A nanobody on the face of a Rieske protein

Our target is a Rieske (2Fe-2S) protein from Paenibacillaceae, possibly one domain of a longer chain. Rieske proteins carry an iron-sulfur cluster and typically pass electrons along. Residue numbers simply run in order along each chain.

Target sequence: MEPYEFGEETAFPSLPAEVTIRGEDYYLTKDGDQYALLSRICPHAGGTVRLHGQSLFCPIHFWSFDVKTGECTSMPDYCLDKIAVVVKDGRLLAQF

The binder is a nanobody, a single antibody domain that reaches its target through three loops, CDR1, CDR2 and CDR3.

Starting binder sequence: QVQLQESGGGLVQAGGSLRLSCAVSGITIEDSFLYWYRQAPGKQRELVAIIVDERYIKYADSAKGRFTISRDNTKNTVYLQMDNLKPEDTAVYYCNALYDGKRYWGQGTQVTVSS

Co-folded model of the target and the binder:
Amino acid sequence: MEPYEFGEETAFPSLPAEVTIRGEDYYLTKDGDQYALLSRICPHAGGTVRLHGQSLFCPIHFWSFDVKTGECTSMPDYCLDKIAVVVKDGRLLAQF
Amino acid sequence: QVQLQESGGGLVQAGGSLRLSCAVSGITIEDSFLYWYRQAPGKQRELVAIIVDERYIKYADSAKGRFTISRDNTKNTVYLQMDNLKPEDTAVYYCNALYDGKRYWGQGTQVTVSS
């Protein structure tokens, strides 16, 4: 894993939040006490995942994903790619 | 508590039209993904249409060009306009909402298309 600091925890008061790291787009999310980055690339056909309300979807084939876990809610056994995030001294580190 | 109540089903002759309504309480449809499904006797339930908002609407192949999903956020109600109905459209039609990671189902409304 290659840790990457991308901001302070206090910089993201409302989740999910859009984050771009090394030219790739993610949603920063939190499930309980655990932060994660969810890839915005749909595992079906590679469309860009968007937020609507508190749910995620891909507009290509309308797959939907849980905003906290990245699990596909429309098709079993699929999920968005997920990067673990840890907090160190108030800062968020992506665990690539 | 969340309730979805379908109405507008009934008996119609082939080539006719029906408009289904789904009245929603307990959640806000503006923040939901909204679906119509149908299930004919002896068949698996199948998707008919999805609306996230007016920019993002999807239809099953069997519904394209004949059915229109829409919503009225002020009435918290979802609609399915069904035109040029065929006997193979006979089914129980269900409203479904995905809101805050949970799915909610209506009880269904029967649509019967006679030849």
């Amino acid at each position: 894993m290659e840790p990457y600091e991308f901001g302070e925890e206090t910089a993201f008061p409302s989740l999910p939040a859009e984050v771009t790291i090394r030219g790739e787009d993610y949603y920063l999310t939190k499930d309980g006490d655990q932060y994660a980055l969810l890839s915005r690339i749909c595992p079906h056909a590679g469309g860009t995942v968007r937020l609507h309300g508190q749910s995620l979807f891909c507009p290509i084939h309308f797959w939907s994903f849980d905003v906290k876990t990245g699990e596909c809610t429309s098709m079993p056994d699929y999920c968005l790619d997920k990067i673990a995030v840890v907090v160190k001294d108030g800062r968020l580190l992506a665990q690539f | 508590q969340v309730q979805l109540q379908e109405s507008g089903g009934g008996l119609v002759q082939a080539g006719g039209s029906l408009r289904l309504s789904c009245a929603v309480s307990g959640i806000t449809i503006e923040d939901s993904f909204l679906y119509w499904y149908r299930q004919a006797p002896g068949k698996q339930r199948e998707l008919v249409a999805i609306i996230v908002d007016e920019r993002y609407i999807k239809y099953a192949d069997s519904a394209k060009g004949r059915f229109t999903i829409s919503r009225d956020n002020t009435k918290n109600t979802v609609y399915l306009q069904m035109d040029n109905l065929k006997p193979e459209d006979t089914a129980v039609y269900y409203c479904n909402a995905l809101y805050d990671g949970k799915r909610y189902w209506g009880q269904g409304t029967q649509v019967t298309v006679s030849s």

The site on the target is a patch of strands, with R50, H52, S55, F57, F62 and S64, edged by loops that bring in G53, Q54, P59, D66, T73 and S74. So there are two exposed aromatic rings, F57 and F62, in largely polar surroundings. In the starting model, the binder's CDR1 lays F33 across H52, S55, L56, F57 and S64, while the backbone of E30 hydrogen-bonds to H52. From CDR2, I50 and V52 cover the phenylalanines, V52 also pairs with H52 through its backbone, Y56 hydrogen-bonds to R50, and K58 reaches the backbone of H61. Both the structures and the binding effects I describe are computed, not measured, and experiments could disagree with them.

The first mutant carries two changes, F33M in CDR1 and Y56L in CDR2. The predicted effect is neutral, and the template stays as it is. F33 touches five target residues, whereas M33 keeps only F57. Y56 gives up its hydrogen bond to R50 and its contact with P59, and L56 rests on F57 and F62. Perhaps nonpolar cover over F57 is enough to hold the balance here, though the pair can't tell us what each change does alone.

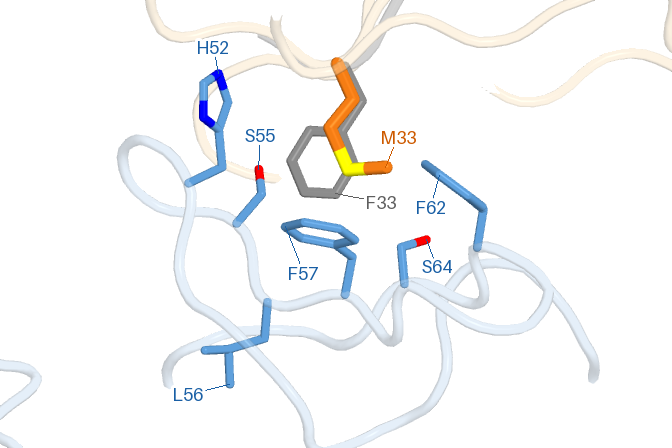
Close-up of F33M, with the old side chain in gray, the new one in orange and the target's H52, S55, L56, F57, F62 and S64 in blue. Here and below, any dashes link polar atoms that lie close in one sampled model; the text counts only contacts that most of the models share.

Next come D31Y in CDR1 and V52K in CDR2. This mutant is predicted to weaken binding by a large margin, so the template is unchanged. D31 only grazes H52 and G53, but V52 sits against H52, F57 and F62. With both changes in, the model finds no placement it trusts, so there are no new contacts to read. A likely reason is that lysine puts a charge where a small greasy side chain had covered two aromatic rings, but D31Y may share the blame.

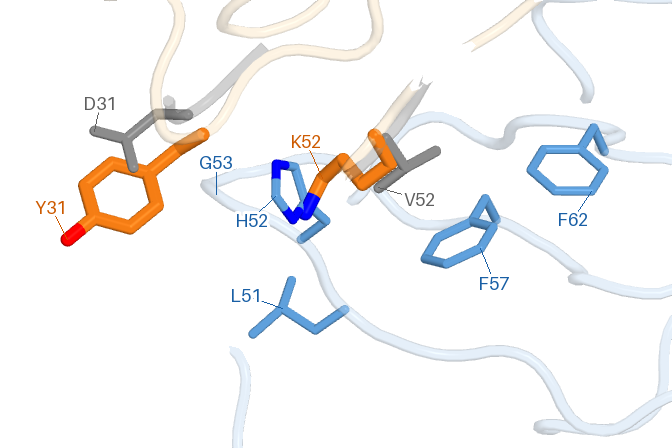
D31Y and V52K laid onto the earlier design's pose, beside the target's L51, H52, G53, F57 and F62.

Now a mutant with K58Y at the edge of CDR2 and R103Y in CDR3. It comes out ahead in the prediction, and both changes enter the template. K58 loses its hydrogen bond to the backbone of H61, yet Y58 still lies on F62. R103 makes only light contact with S64, T73 and S74, while Y103 hydrogen-bonds to S64 and to T73, both side chain and backbone, and rests on T73 as well. Tyrosine, being both aromatic and able to hydrogen-bond, plausibly suits this polar corner. The two changes arrive together, so the gain belongs to the pair for now.

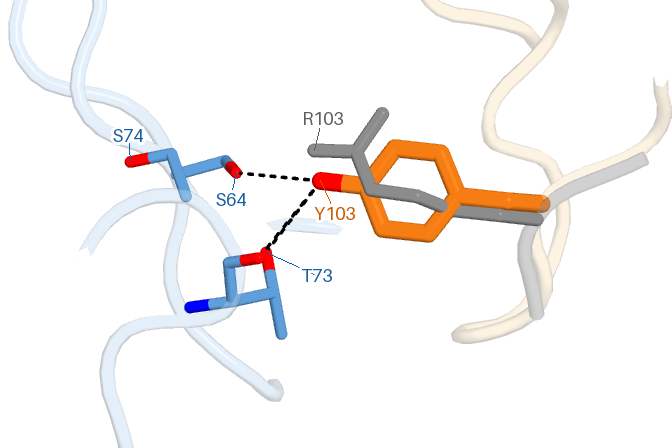
Close-up of R103Y with the target's S64, T73 and S74.

The next mutant has one change, I29V in CDR1. It is predicted to be neutral, and the template keeps I29. Neither side chain has a steady contact with the target, and valine is just a slightly smaller greasy residue, so a flat result is unsurprising.

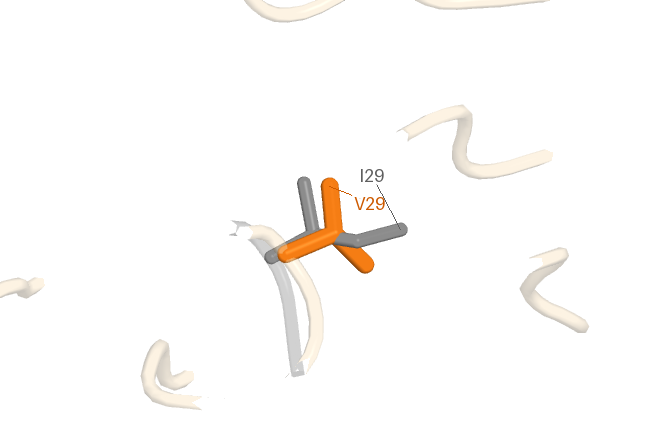
Close-up of I29V, where no target residue is close enough to be drawn.

D53T follows, in CDR2. This change is predicted to strengthen binding, and T53 joins the template. The contacts don't explain why: D53 and T53 both just brush H52, and the backbone hydrogen bond from the binder's S32 to H52 actually disappears. The change does remove a negative charge, but nothing in the model ties the gain to that.

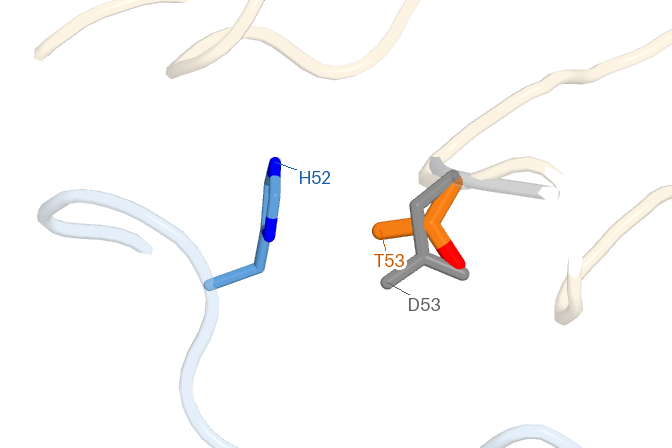
Close-up of D53T beside the target's H52.

The following mutant puts two earlier residues back, with Y58K and Y103R. Its predicted effect is strongly negative, and the template holds on to both tyrosines. K58 still lies on F62, without recovering its bond to H61. R103 keeps a hydrogen bond to the backbone of T73 but loses the ones to the side chains of S64 and T73, along with its packing there. S32 regains its backbone bond to H52, which evidently doesn't compensate. The result backs the tyrosine pair, though it can't say which one matters more.

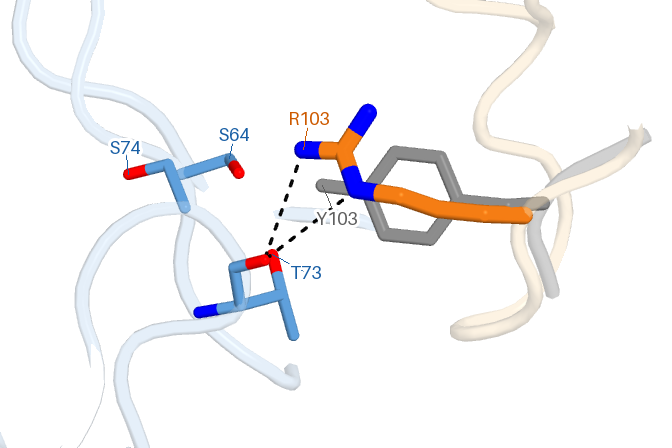
Close-up of Y103R with the target's S64, T73 and S74.

Next, I57R in CDR2 together with L98Y in CDR3. This mutant falls far behind in the prediction, and the template is untouched. Before the change, the binder's I57 skims F62, and L98 skims S55, S64 and T73. Afterwards the model can't settle on a pose. Arginine's charge may sit badly beside F62, and tyrosine is bulkier than leucine, but neither effect is isolated.

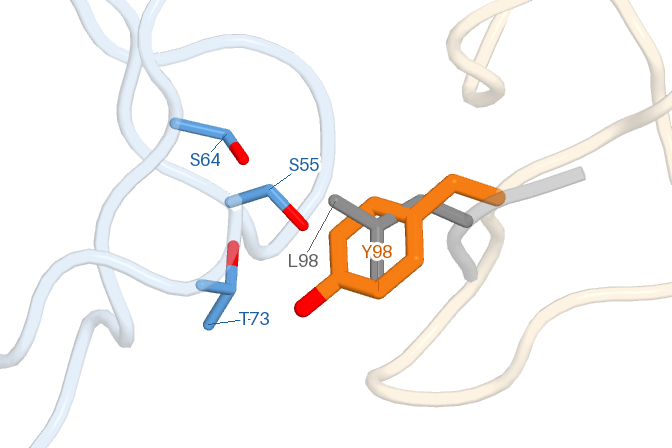
Close-up of L98Y with the target's S55, S64 and T73.

Then F33Y in CDR1, paired with L98V in CDR3. It is predicted to be highly deleterious, and again the template stays. F33 has its broad contact with H52, S55, L56, F57 and S64, and L98 touches the target lightly. The new complex has no trustworthy placement, so we can't see what breaks. One possibility is that tyrosine's added hydroxyl is unwelcome in a contact that had been greasy, but L98V could contribute too.

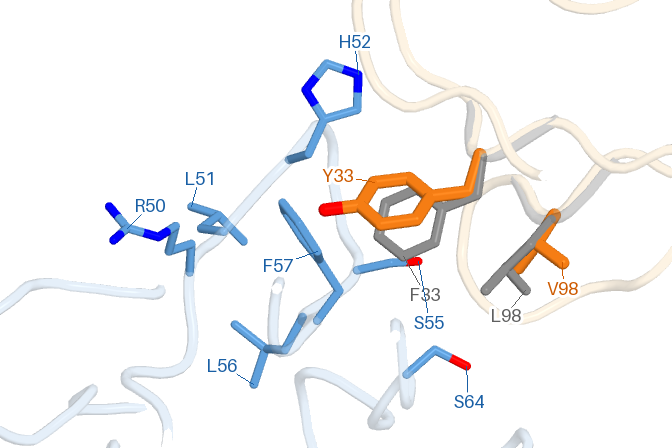
F33Y and L98V laid onto the earlier design's pose, beside the target's R50, L51, H52, S55, L56, F57 and S64.

Two CDR1 changes come next, I29V and F33L. Together they are expected to enhance affinity, and both go into the template. V29 still has no steady contact. L33 keeps H52 and F57 while letting go of S55, L56 and S64, and the backbone of S32 bonds to H52 again. Since I29V is neutral by itself in an earlier template, F33L looks the likelier source of the gain; a smaller greasy side chain may simply fit better here.

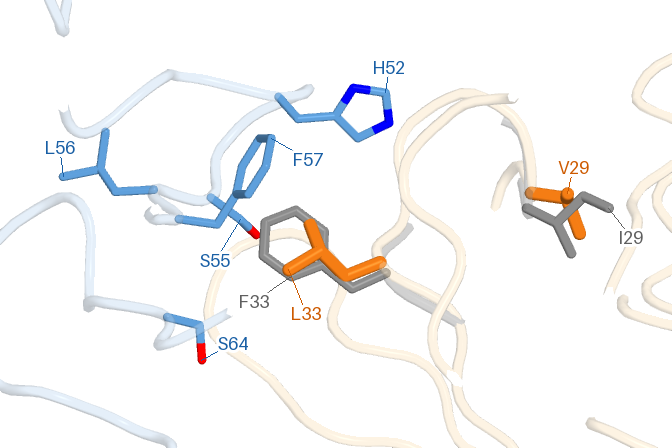
Close-up of F33L and I29V with the target's H52, S55, L56, F57 and S64.

From this template we take L33M in CDR1 with D100E in CDR3. The prediction calls the mutant neutral, so L33 and D100 remain. M33 trades H52 for S64 and keeps F57, E100 stays against Q54 as D100 did, and L98 loses its contact with S55. Both swaps preserve chemical character, greasy for greasy and acid for acid, which probably accounts for the small effect.

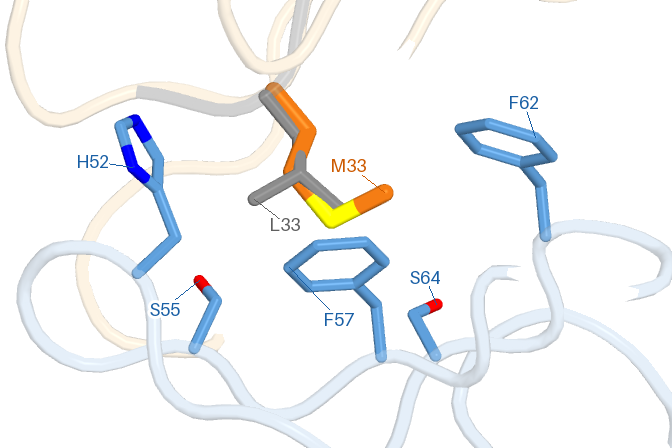
Close-up of L33M with the target's H52, S55, F57, F62 and S64.

Y58L is a single change at the edge of CDR2. It neither gains nor loses in the prediction, and the template keeps Y58. Leucine covers F62 much as tyrosine does, although L98 again drops S55. Apparently this spot needs neither the ring nor the hydroxyl.

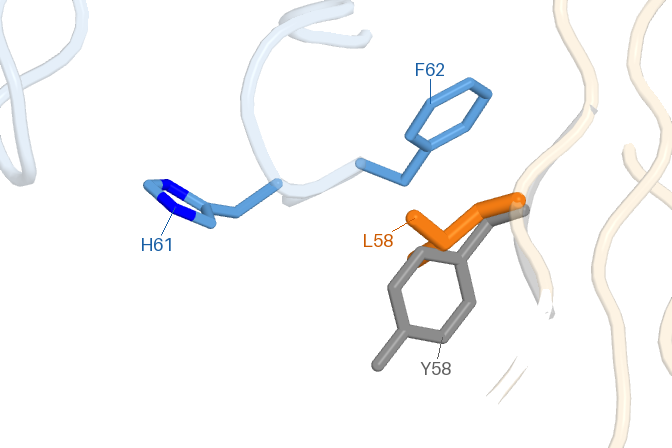
Close-up of Y58L with the target's H61 and F62.

Now Y56L, alone this time, in CDR2. It is predicted to weaken binding, and Y56 stays in the template. Y56 hydrogen-bonds to R50 and lies against R50, F57, P59 and F62; L56 retains only F57. Elsewhere, V52 leaves F62 and Y103 loses its bonds to T73, while the backbones of D100 and G101 pick up bonds to S55. Leucine can't replace the side-chain hydrogen bond, a plausible cost. Yet the same swap beside F33M is neutral in the starting design, so the penalty seems to depend on its surroundings.

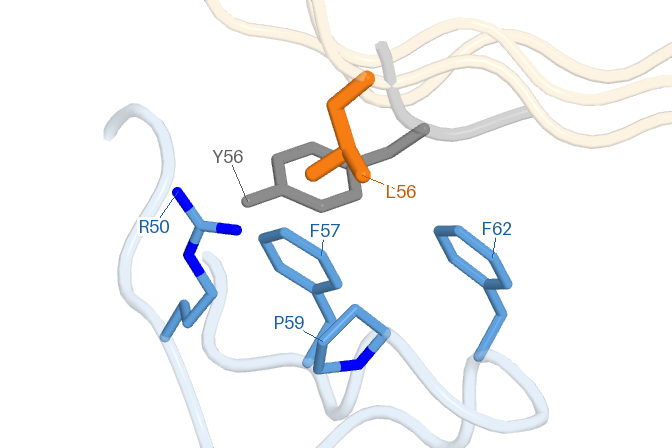
Close-up of Y56L with the target's R50, F57, P59 and F62.

The next mutant joins two CDR2 neighbors, I57F and Y58E. Its predicted effect is neutral, and the template does not change. The binder's F57 skims the target's F62 just as I57 did, and E58 still rests on that ring. L98 loses S55 once more. The pair suggests tolerance at this edge, even for a negative charge, unless one change is masking the other.

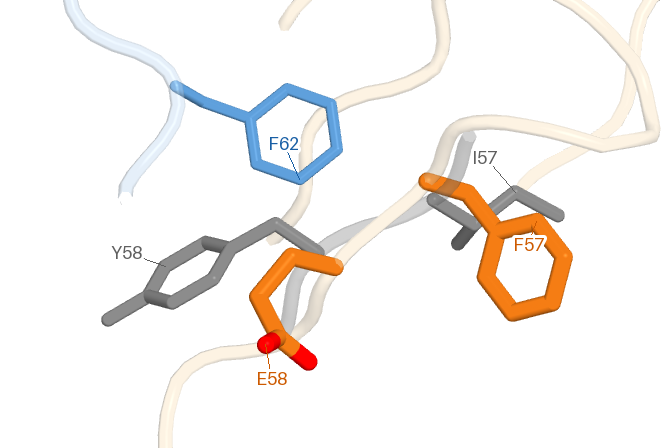
Close-up of Y58E and I57F beside the target's F62.

Y58F and D100P come together next, in CDR2 and CDR3. The mutant comes out behind in the prediction, so neither change is kept. F58 still covers F62, P100 still touches Q54, and the listed loss is L98's contact with S55, which also vanishes in neutral mutants. The contacts therefore don't explain the drop. Proline's rigidity makes D100P a reasonable suspect, no more than that.

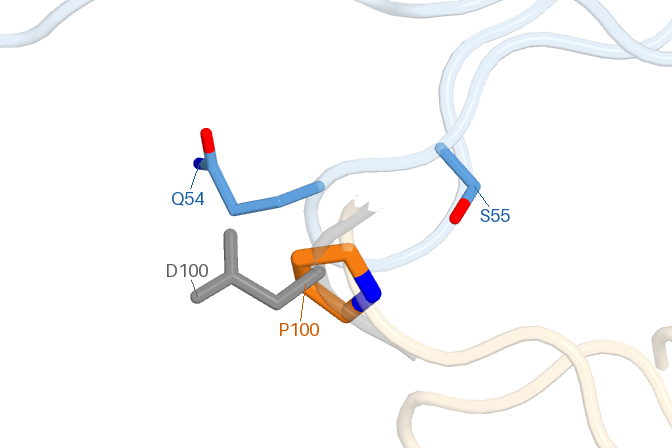
Close-up of D100P with the target's Q54 and S55.

Then L33F in CDR1, with Y103D in CDR3. This pair is predicted to reduce affinity severely, and the template stands. The model offers no reliable pose, so the contacts of L33 and Y103 have no readable replacement. F33 served in earlier templates, so Y103D is the stronger suspect: it swaps an aromatic side chain for a short, charged one.

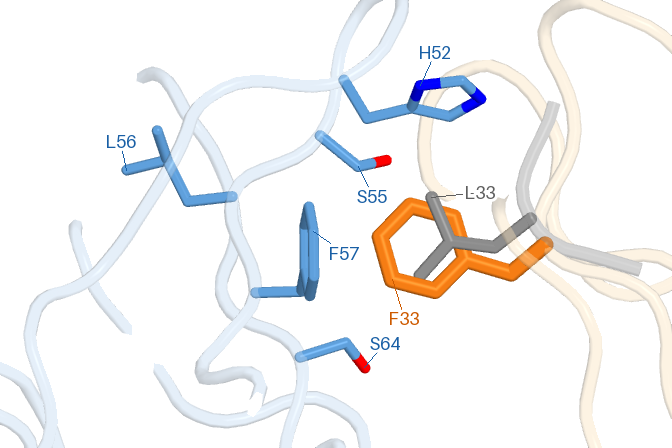
Close-up of L33F with the target's H52, S55, L56, F57 and S64.

L98Y returns in CDR3, now by itself. Its predicted effect is negative, and L98 remains. Oddly, Y98 touches more of the target, reaching S64 and T73 as well as S55, but Y103 loses its hydrogen bond to the backbone of T73. Perhaps the larger side chain crowds its neighbor. The fall is smaller than when I57R came along, which hints that I57R does harm of its own, although the templates differ.

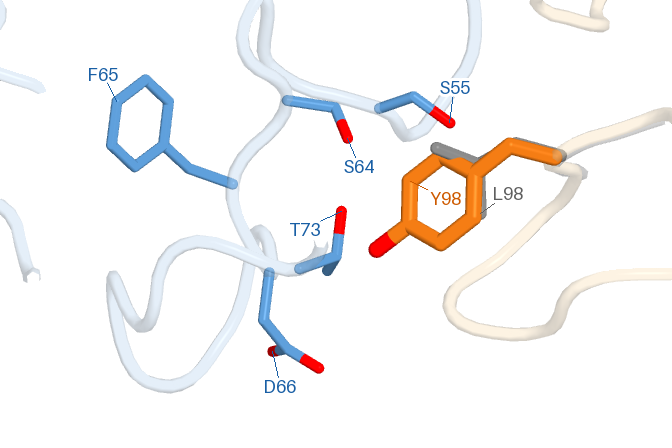
Close-up of L98Y with the target's S55, S64, F65, D66 and T73.

The last mutant is Y58K, again a single change in CDR2. It is predicted to be neutral, and the template keeps Y58. K58 lies on F62 and regains the hydrogen bond to the backbone of H61, while L98 loses S55. With lysine harmless here, the heavy loss from Y58K plus Y103R points mainly to position 103, allowing for the different template.

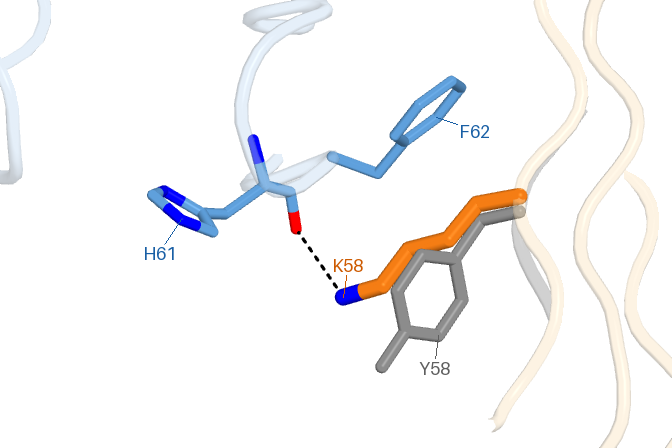
Close-up of Y58K with the target's H61 and F62.

So the best design overall is the current template, carrying I29V, F33L, D53T, K58Y and R103Y. It is predicted to bind far more strongly than the start, with moderate confidence in the modelled interface.

Final binder sequence: QVQLQESGGGLVQAGGSLRLSCAVSGITVEDSLLYWYRQAPGKQRELVAIIVTERYIYYADSAKGRFTISRDNTKNTVYLQMDNLKPEDTAVYYCNALYDGKYYWGQGTQVTVSS

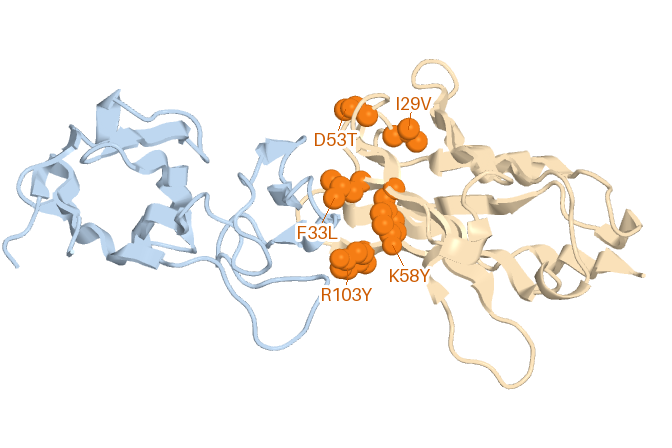
The whole final complex, target in pale blue and binder in pale orange, with the side chains that differ from the start as orange spheres.

What does this target want from a binder? The predictions favor a compact, greasy center over F57 and F62. Position 52 has a valine there, and lysine, tested alongside D31Y, does badly. Position 33 accepts leucine, methionine or phenylalanine, with leucine apparently best; tyrosine fares poorly, though only in company with L98V. At position 56, tyrosine is the safer choice, joining aromatic contact to a hydrogen bond with R50. At 103, the predictions favor tyrosine facing S64 and T73, over arginine and probably over aspartate. Position 98 prefers leucine to the bulkier tyrosine, while valine is unresolved. Position 58 is forgiving: tyrosine, leucine and lysine score alike alone, and glutamate passes beside I57F. Threonine at 53 helps for reasons the contacts don't show. The things to avoid are charge over the phenylalanines, with arginine at 57 a probable example, extra bulk at 98 and, more tentatively, proline at 100.